Antibody Fv design against a DUF1488 family protein

The binder covered a patch of strands and loops on a DUF1488 family protein from Paraburkholderia tropica, where several loop arginines lay alongside hydrophobic side chains.

Target sequence: MLISFPADPLPQVNRRVLSFYVLVDSVDIVCEISFEALEDHFGVNTRSGQSVVDAFHAHREEFASLVGHTVSHRLHGRRCQIFSRDIVYARAERHA

Starting Fv: VH: EVQLVESGGGLVQPDGSLRLSCAVSGYTSGGYIYINWIRQTPGKGLEWVASVDTKDFEQYNPSVKGRITISRDGSKNTFYLQMNSLRAEDTAVYYCAKDSDGFTPTGFDVWGQGTLVTVSS VL: DIQLTQSPSSLSASVGDRVTITCRASKSYLLRVDLEVNWYQQKPGRAPKLLIYAASNLQSGVPSRFSGSGSGTHFTLTISSLQPEDFATYYCQQDEDLPHTFGQGTKVEIK

A model of the two together, with the target as the first chain:
């Protein structure tokens, strides 16, 4: 499974959800993660949309790993919703 | 059940100011809600204006940014739309509406009845 | 911005007719093929009422004669058997990209 982040479109914020685009084996998908999950598991400052986008770029490798653990069971069409339990699971697998 | 009531509409002169209110009932204190303002001009469709949630996260249509401010009071039961430098094109019925529940809200599932703002020329 | 264009702008139909309204997006949520739209009904002097969310999901309390379908940039609302109370204006809407946008509306009139 090859995972990369395209240069465009850029990550976006809507309704306290961060959306970011990823290529999984050259297929475009969009991943969505809530501000609550970002605050709780990444310590992200969610006071502005720009601070969330900046934090995404600062954590790119971890987001790539998270997508790799999540896409197989969270993909519906070309959308992948990442829940807090997926973050916990992905981190546990990485440390095992 | 959540209910929304708008108020504060009326006649205002160009370059004037007006503050709209959206009173929310059926909402438990400490819960989460996301409120939008949508306007409808005569003979035109609907236009999303701004949104704010119970954690004070604000988003704006670029067409109104700088002139319009959305906010809520500390009680979390009333939401406001402050409109400044009003123009004729701001004449519309203004609705407040709630995002649907869920991980990623989809659709505006509860609407108020609207309040009319008229900017005289 | 994602512009939504509805077709037709208005239509006349009889009670019992099958009615189809289309909504076309200027692009599919940037580079995606899975933009999803919502559908609202609005009667004169009233606020819009959510009928369909996320392209095909029927909102609670909405009659089953309403259905939605489509993906990418092409979406439809269908009323399988038009009733007198379905005389209204219908709007599609996207709330996945900012600014949120609405179609221009389709007015359904009874012959």
């Amino acid at each position: 499974m090859l995972i990369s982040f395209p240069a465009d479109p850029l990550p976006q914020v809507n309704r306290r959800v961060l959306s970011f685009y990823v290529l999984v084996d050259s297929v475009d998908i969009v991943c969505e993660i809530s501000f609550e999950a970002l605050e709780d598991h990444f310590g992200v400052n969610t006071r502005s949309g720009q601070s969330v986008v900046d934090a995404f770029h600062a954590h790119r490798e971890e987001f790539a790993s998270l997508v790799g653990h999540t896409v197989s069971h969270r993909l519906h069409g070309r959308r992948c919703q990442i829940f807090s339990r997926d973050i916990v699971y992905a981190r546990a697998e990485r440390h095992a | 059940e959540v209910q929304l009531v708008e108020s504060g509409g009326g006649l205002v002169q160009p370059d004037g100011s007006l503050r709209l209110s959206c009173a929310v009932s059926g909402y438990t204190s400490g819960g989460y809600i996301y409120i939008n303002w949508i306007r409808q001009t005569p003979g035109k469709g609907l236009e999303w204006v701004a949104s704010v949630d119970t954690k004070d996260f604000e988003q704006y249509n670029p067409s109104v940014k700088g002139r319009i401010t959305i906010s809520r009071d500390g009680s979390k039961n009333t939401f406001y739309l402050q409109m400044n430098s009003l123009r004729a094109e701001d004449t519309a019925v203004y609705y407040c509406a709630k995002d649907s529940d869920g991980f990623t809200p989809t659709g505006f599932d509860v609407w108020g009845q609207g309040t009319l703002v008229t900017v005289s020329s | 911005d994602i512009q939504l264009t509805q077709s037709p702008s208005s239509l006349s139909a009889s009670v019992g007719d099958r009615v189809t309204i289309t909504c076309r997006a200027s692009k599919s949520y940037l580079l995606r093929v899975d933009l999803e739209v919502n559908w609202y009904q609005q009667k004169p002097g009233r606020a819009p009422k959510l009928l369909i969310y996320a392209a095909s999901n029927l909102q609670s309390g909405v009659p089953s004669r309403f259905s939605g379908s489509g993906s990418g940039t092409h979406f439809t609302l269908t009323i399988s058997s038009l009733q007198p109370e379905d005389f209204a204006t219908y709007y599609c809407q996207q709330d996945e990209d900012l600014p949120h946008t609405f179609g221009q509306g389709t007015k359904v009139e009874i012959k």

All structures were predicted, and changes in binding were computed from them rather than measured. HC and LC mark the binder's heavy and light chains, each numbered sequentially. Every step mutated the template, meaning the best design up to that point.

1. Asparagine went in place of HC Lys55, and aspartate in place of both HC Phe57 and LC Leu98. On the target, the lysine had paired with Glu36 beside Arg16, the phenylalanine had touched Val13, Arg16, Phe35, Ser48 and Gly49, and the leucine had met Asn14. The variant was a far poorer predicted binder and was dropped. It could not be placed reliably, possibly because charges had replaced hydrophobic contacts.

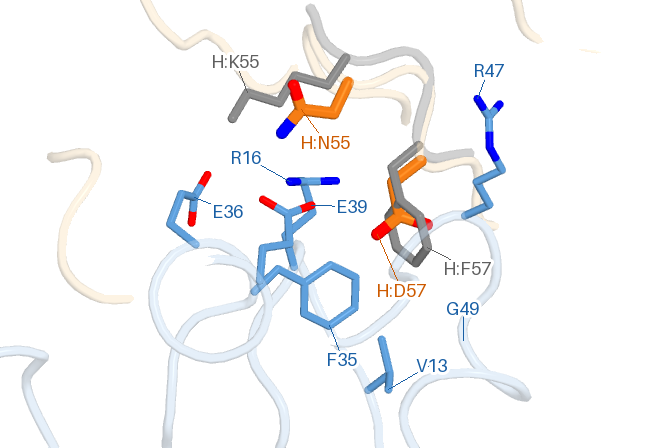
Aspartate in place of HC Phe57 and asparagine in place of HC Lys55, overlaid on the earlier pose, with old side chains gray, new ones orange and target residues, including Arg16, Phe35 and Glu36, blue. Throughout, dashed lines are the polar contacts of just the one model drawn; some don't hold up in repeat predictions, and the text doesn't count them.

2. The LC received phenylalanine in place of Leu30, proline in place of Leu31 and tyrosine in place of His100. Both leucines had touched target Pro9, the first also Tyr21, while the histidine had grazed Asn14 and Arg15. The modelled interaction got stronger, and this became the template. The phenylalanine added target Gln12, Ser19 and Val30, the proline added Tyr21, and the tyrosine hydrogen-bonded to Asn14. Broader coverage probably helped, though no mutation was tested alone.

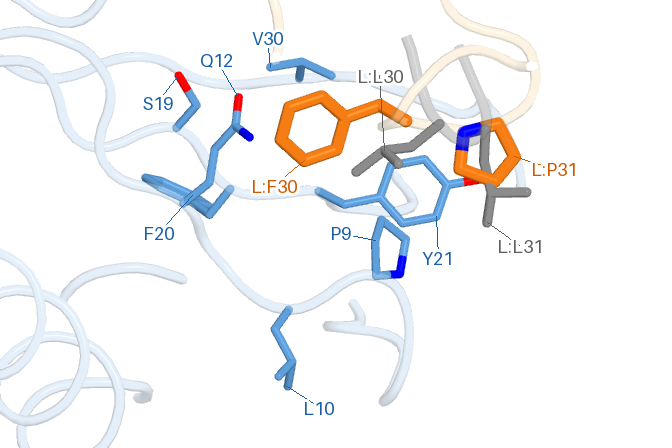
Phenylalanine in place of LC Leu30 and proline in place of LC Leu31, with target Pro9, Gln12, Tyr21 and Val30.

3. This step put isoleucine in place of HC Tyr34, methionine in place of LC Phe30 and lysine in place of LC Arg32. The old residues had contacted target Arg15, the Pro9–Tyr21 patch and Asp28, respectively. Predicted binding was about the same, so the template stayed. The methionine lost target Gln12 and Ser19 while the lysine formed a salt bridge with Asp28, so losses and gains may have cancelled.

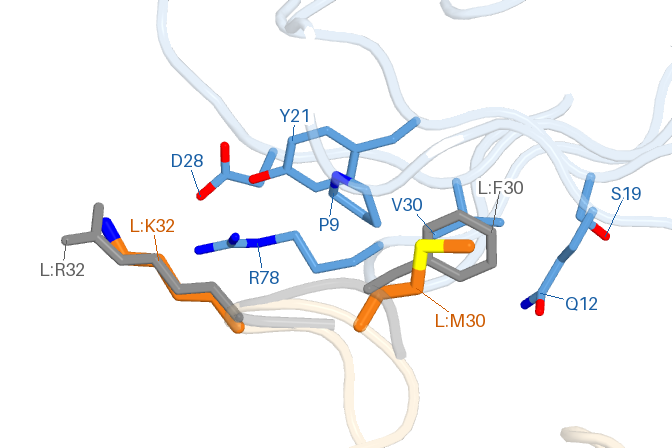
Methionine in place of LC Phe30 and lysine in place of LC Arg32, with target Pro9, Tyr21 and Asp28.

4. Alanine was tried in place of LC Leu98, a CDR-L3 residue that only brushed target Val13 and Asn14. The mutation was computed to be strongly unfavorable and was discarded. Alanine still grazed Asn14, and the contacts did not explain so large an effect. The leucine may have supported the binder's own loops.

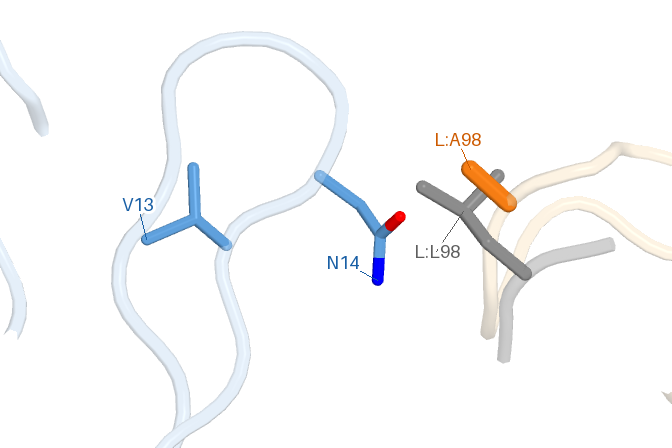
Alanine in place of LC Leu98, with target Val13 and Asn14.

5. In CDR-H2, glutamine went in place of HC Phe57, which had rested against target Val13, Arg16 and Phe35. This was predicted to weaken binding and was not kept. Glutamine scarcely reached Arg16 and Phe35, suggesting that a flexible amide could not match a ring on this partly hydrophobic surface.

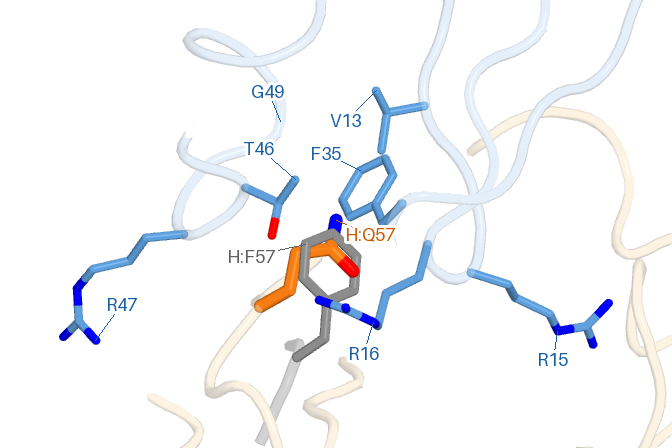
Glutamine in place of HC Phe57, with target Val13, Arg16 and Phe35.

6. The mutations were threonine in place of HC Asp53, isoleucine in place of HC Phe103 and arginine in place of LC Leu98. On the target, the aspartate had grazed Arg16, the leucine had brushed Val13 and Asn14, and the ring had covered Val17, Glu32, Ile33, Ser34, Gln81 and Phe83. The modelled interaction got much weaker, and the template stood. No dependable pose emerged, leaving the cause unresolved.

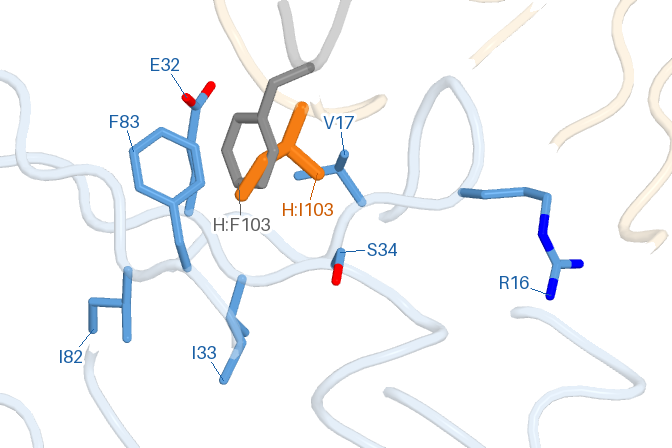
Isoleucine in place of HC Phe103, with target Val17, Glu32, Ile33 and Phe83.

7. Asparagine was put in place of HC Pro105, which had leaned on target Arg15. Expected to reduce affinity, the mutation was set aside. Asparagine made only glancing contact with target Arg15 and Arg79. Proline had plausibly supplied both a packing surface and stiffness in CDR-H3.

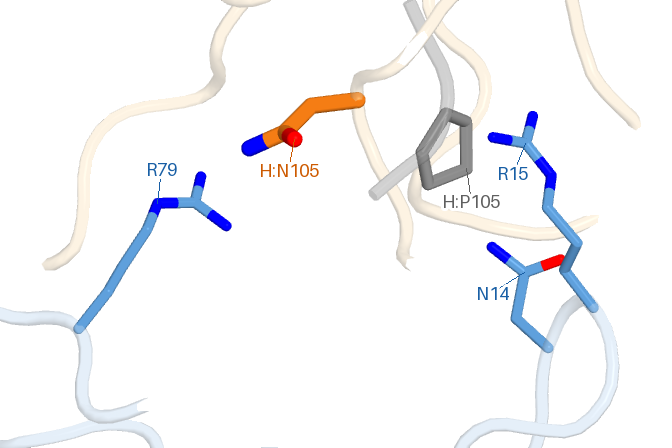
Asparagine in place of HC Pro105, with target Asn14, Arg15 and Arg79.

8. The HC took serine in place of Tyr32, asparagine in place of Gly102 and methionine in place of Phe103. The tyrosine had skimmed target Arg16, the glycine had no lasting contact, and the phenylalanine had covered the target strands around Ile33. The result was a better predicted binder and became the template. Methionine gave up target Ser34 and Phe83 but hydrogen-bonded through its backbone to Gln81. Asparagine grazed target Val17, and serine had no regular partner. CDR-H3 may have seated better, but credit could not be divided.

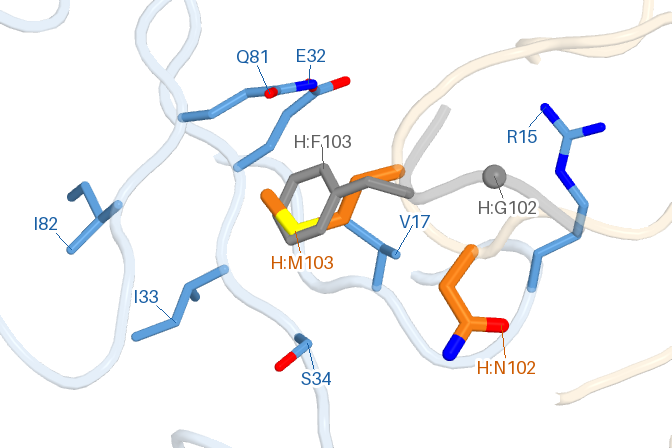
Methionine in place of HC Phe103 and asparagine in place of HC Gly102, with target Val17, Ile33 and Gln81.

9. Next came phenylalanine in place of HC Met103, leucine in place of LC Pro31 and glycine in place of LC Arg32. The methionine had lain around target Gln81, the proline on Pro9 and Tyr21, and the arginine had paired with Asp28. The set was computed to be unfavorable and was dropped. The Gln81 hydrogen bond and Asp28 salt bridge disappeared, and the leucine missed Pro9. Any of these losses could have mattered.

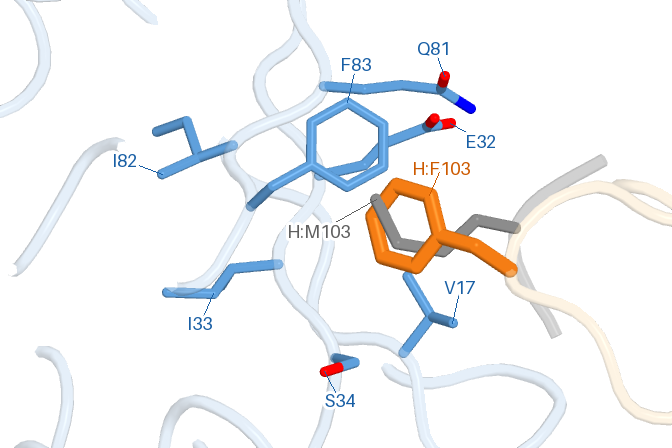
Phenylalanine in place of HC Met103, with target Val17, Gln81 and Phe83.

10. The LC received alanine in place of both Tyr29 and Val33, and lysine in place of Tyr100. LC Tyr29 had hydrogen-bonded to target Ser19 and Glu32, the valine had touched Ile29, Val30 and Arg78, and the other tyrosine had bonded to Asn14. Together they were predicted to weaken binding greatly and were discarded. Neither alanine held a target contact, and the lysine sat near target Arg15, so lost contacts and repulsion probably combined.

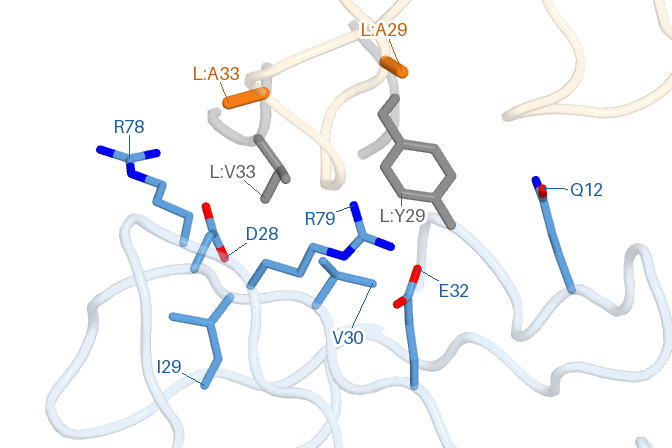
Alanine in place of LC Tyr29 and LC Val33, with target Ile29, Val30, Glu32 and Arg78.

11. Leucine was tried in place of LC Glu36, which had lain against target Arg79 and formed a salt bridge with it. The mutation was expected to enhance affinity and entered the template. Leucine kept the packing without the charge pair. It may have suited the arginine's hydrocarbon stem at a lower cost in shed water, while LC Glu96 supplied a countercharge.

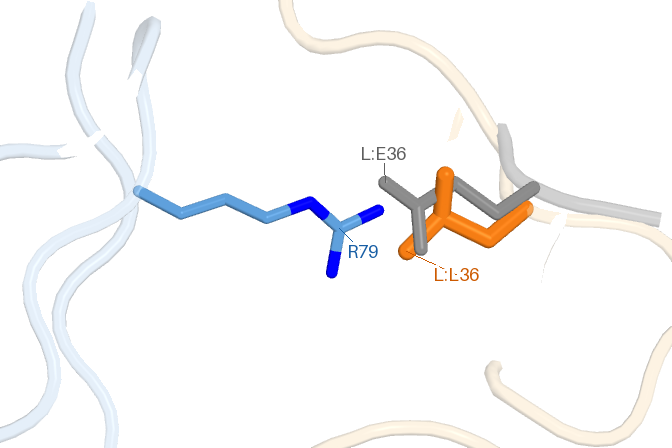
Leucine in place of LC Glu36, with target Arg79.

12. Glutamate went in place of LC Leu35, which had only skimmed target Arg79. This gave a much poorer predicted binder, and the leucine stayed. The pose was too uncertain to supply an explanation, though a charge here may have disturbed the shape of CDR-L1.

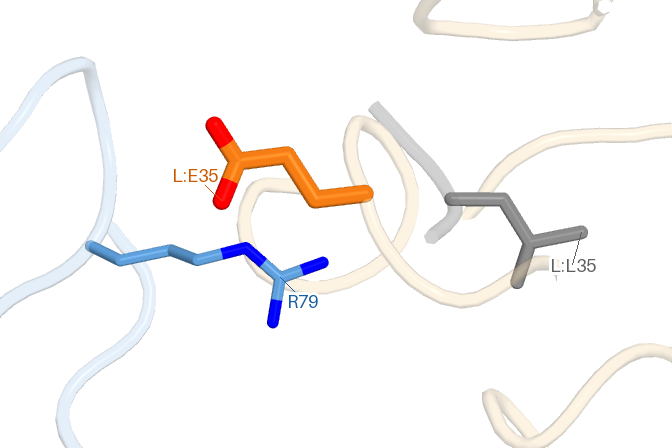
Glutamate in place of LC Leu35, overlaid on the earlier pose, with target Arg79.

13. Leucine was put in place of LC Asp97, a hydrogen-bond partner of target Gln12. The mutation was computed to be roughly neutral and was not adopted. Leucine rested against Gln12 instead, apparently an even trade.

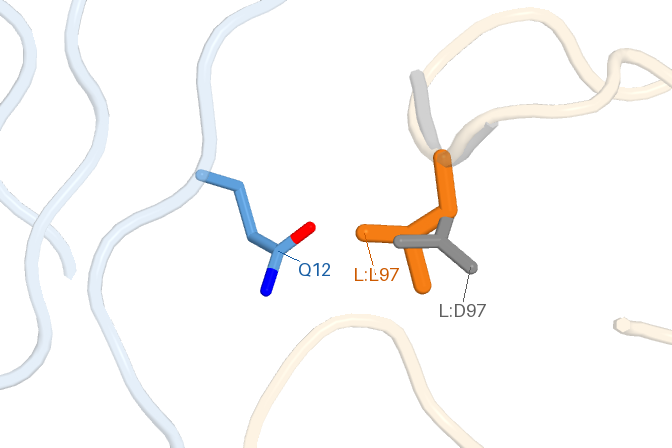
Leucine in place of LC Asp97, with target Gln12.

14. This step combined glutamate in place of HC Lys55, histidine in place of HC Met103 and asparagine in place of LC Leu98. On the target, the lysine had sat near Arg16, the methionine had spanned Val17, Glu32 to Ser34 and Gln81, and the leucine had brushed Val13 and Asn14. The modelled interaction got weaker, so the template was retained. Glutamate hardly reached Arg16, and the other two made no persistent contact. Those losses probably outweighed any relief of repulsion.

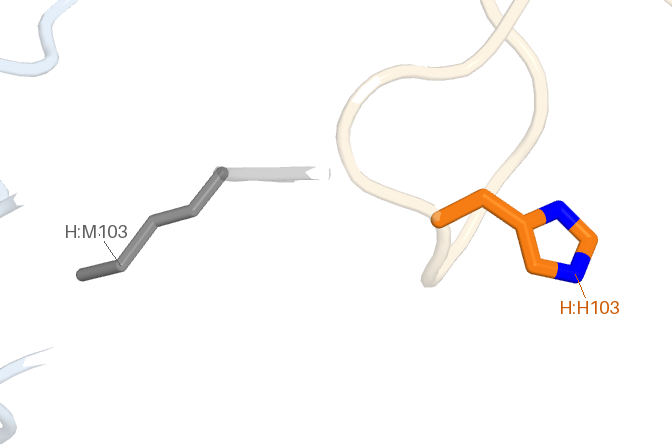
Histidine in place of HC Met103, with the old binder overlaid on the new pose and no target residue near enough to draw.

15. Aspartate went in place of HC Phe57, and leucine in place of both HC Met103 and LC Glu96. The first two had covered the target patches around Phe35 and Ile33, while the glutamate had paired with target Arg79 and bonded through its backbone to Asn14. The combination was expected to reduce affinity sharply and was dropped. Its placement was uncertain, but removing both a ring and a salt bridge was a plausible cause.

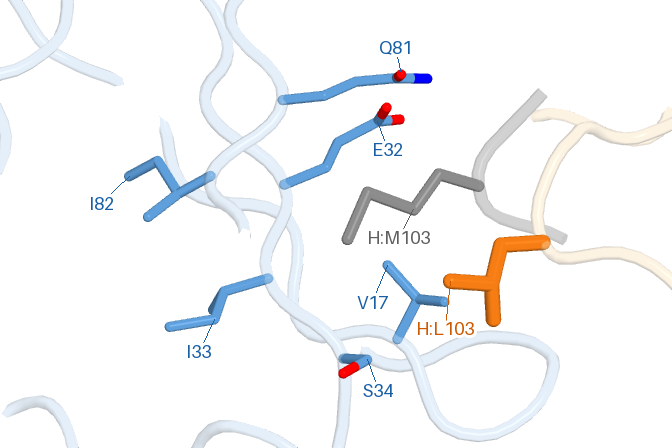
Leucine in place of HC Met103, overlaid on the earlier pose, with target Val17, Ile33 and Gln81.

16. The mutations were glutamate in place of HC Asp101, tryptophan in place of LC Phe30 and serine in place of LC Arg32. The aspartate had grazed target Arg15, the phenylalanine had covered the Pro9–Tyr21 patch, and the arginine had touched Asp28. They were predicted to weaken binding and were not kept. Tryptophan added target Phe20 and serine retained Asp28, but glutamate found no steady partner, and HC Met103 lost target Val17 and Glu32. The binder may have shifted at the expense of CDR-H3.

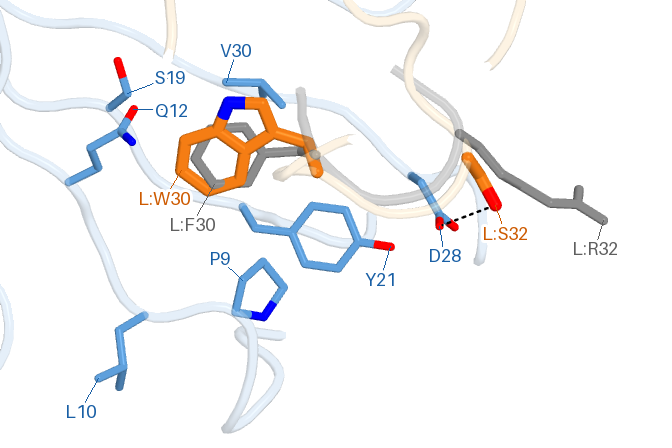
Tryptophan in place of LC Phe30 and serine in place of LC Arg32, with target Pro9, Tyr21 and Asp28.

The best design was the template from step 11, a far better predicted binder than the start, with a confidently modelled interface. It carried HC Ser32, Asn102 and Met103, and LC Phe30, Pro31, Leu36 and Tyr100.

Final Fv: VH: EVQLVESGGGLVQPDGSLRLSCAVSGYTSGGSIYINWIRQTPGKGLEWVASVDTKDFEQYNPSVKGRITISRDGSKNTFYLQMNSLRAEDTAVYYCAKDSDNMTPTGFDVWGQGTLVTVSS VL: DIQLTQSPSSLSASVGDRVTITCRASKSYFPRVDLLVNWYQQKPGRAPKLLIYAASNLQSGVPSRFSGSGSGTHFTLTISSLQPEDFATYYCQQDEDLPYTFGQGTKVEIK

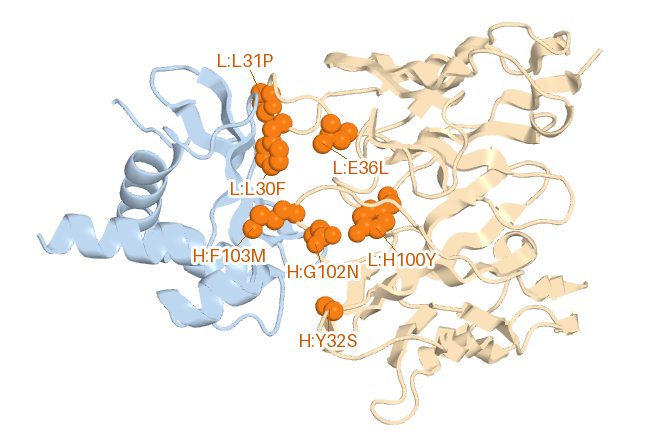
The final complex, with the target pale blue, the binder pale orange and side chains that differ from the start as orange spheres.

Overall, the predictions favored hydrophobic packing with well-placed polar partners. That meant an aromatic ring at HC 57 against target Val13, Arg16 and Phe35, proline at HC 105, and leucine at LC 36 against target Arg79. Evidence from grouped mutations supported methionine at HC 103, phenylalanine and proline at LC 30 and 31, valine at LC 33, and hydrogen-bonding tyrosines at LC 29 and 100. In the best model, acids met the target's arginines: HC Asp99 and LC Asp95 at Arg15, HC Asp53 at Arg16, and LC Glu96 at Arg79.

A nearby arginine was not reason enough to add an acid, as the predictions preferred leucine to glutamate at both LC 35 and 36. They also disfavored polar residues at HC 57 and every variant that replaced LC Leu98, a sign that light contact with the target did not make a residue safe to change.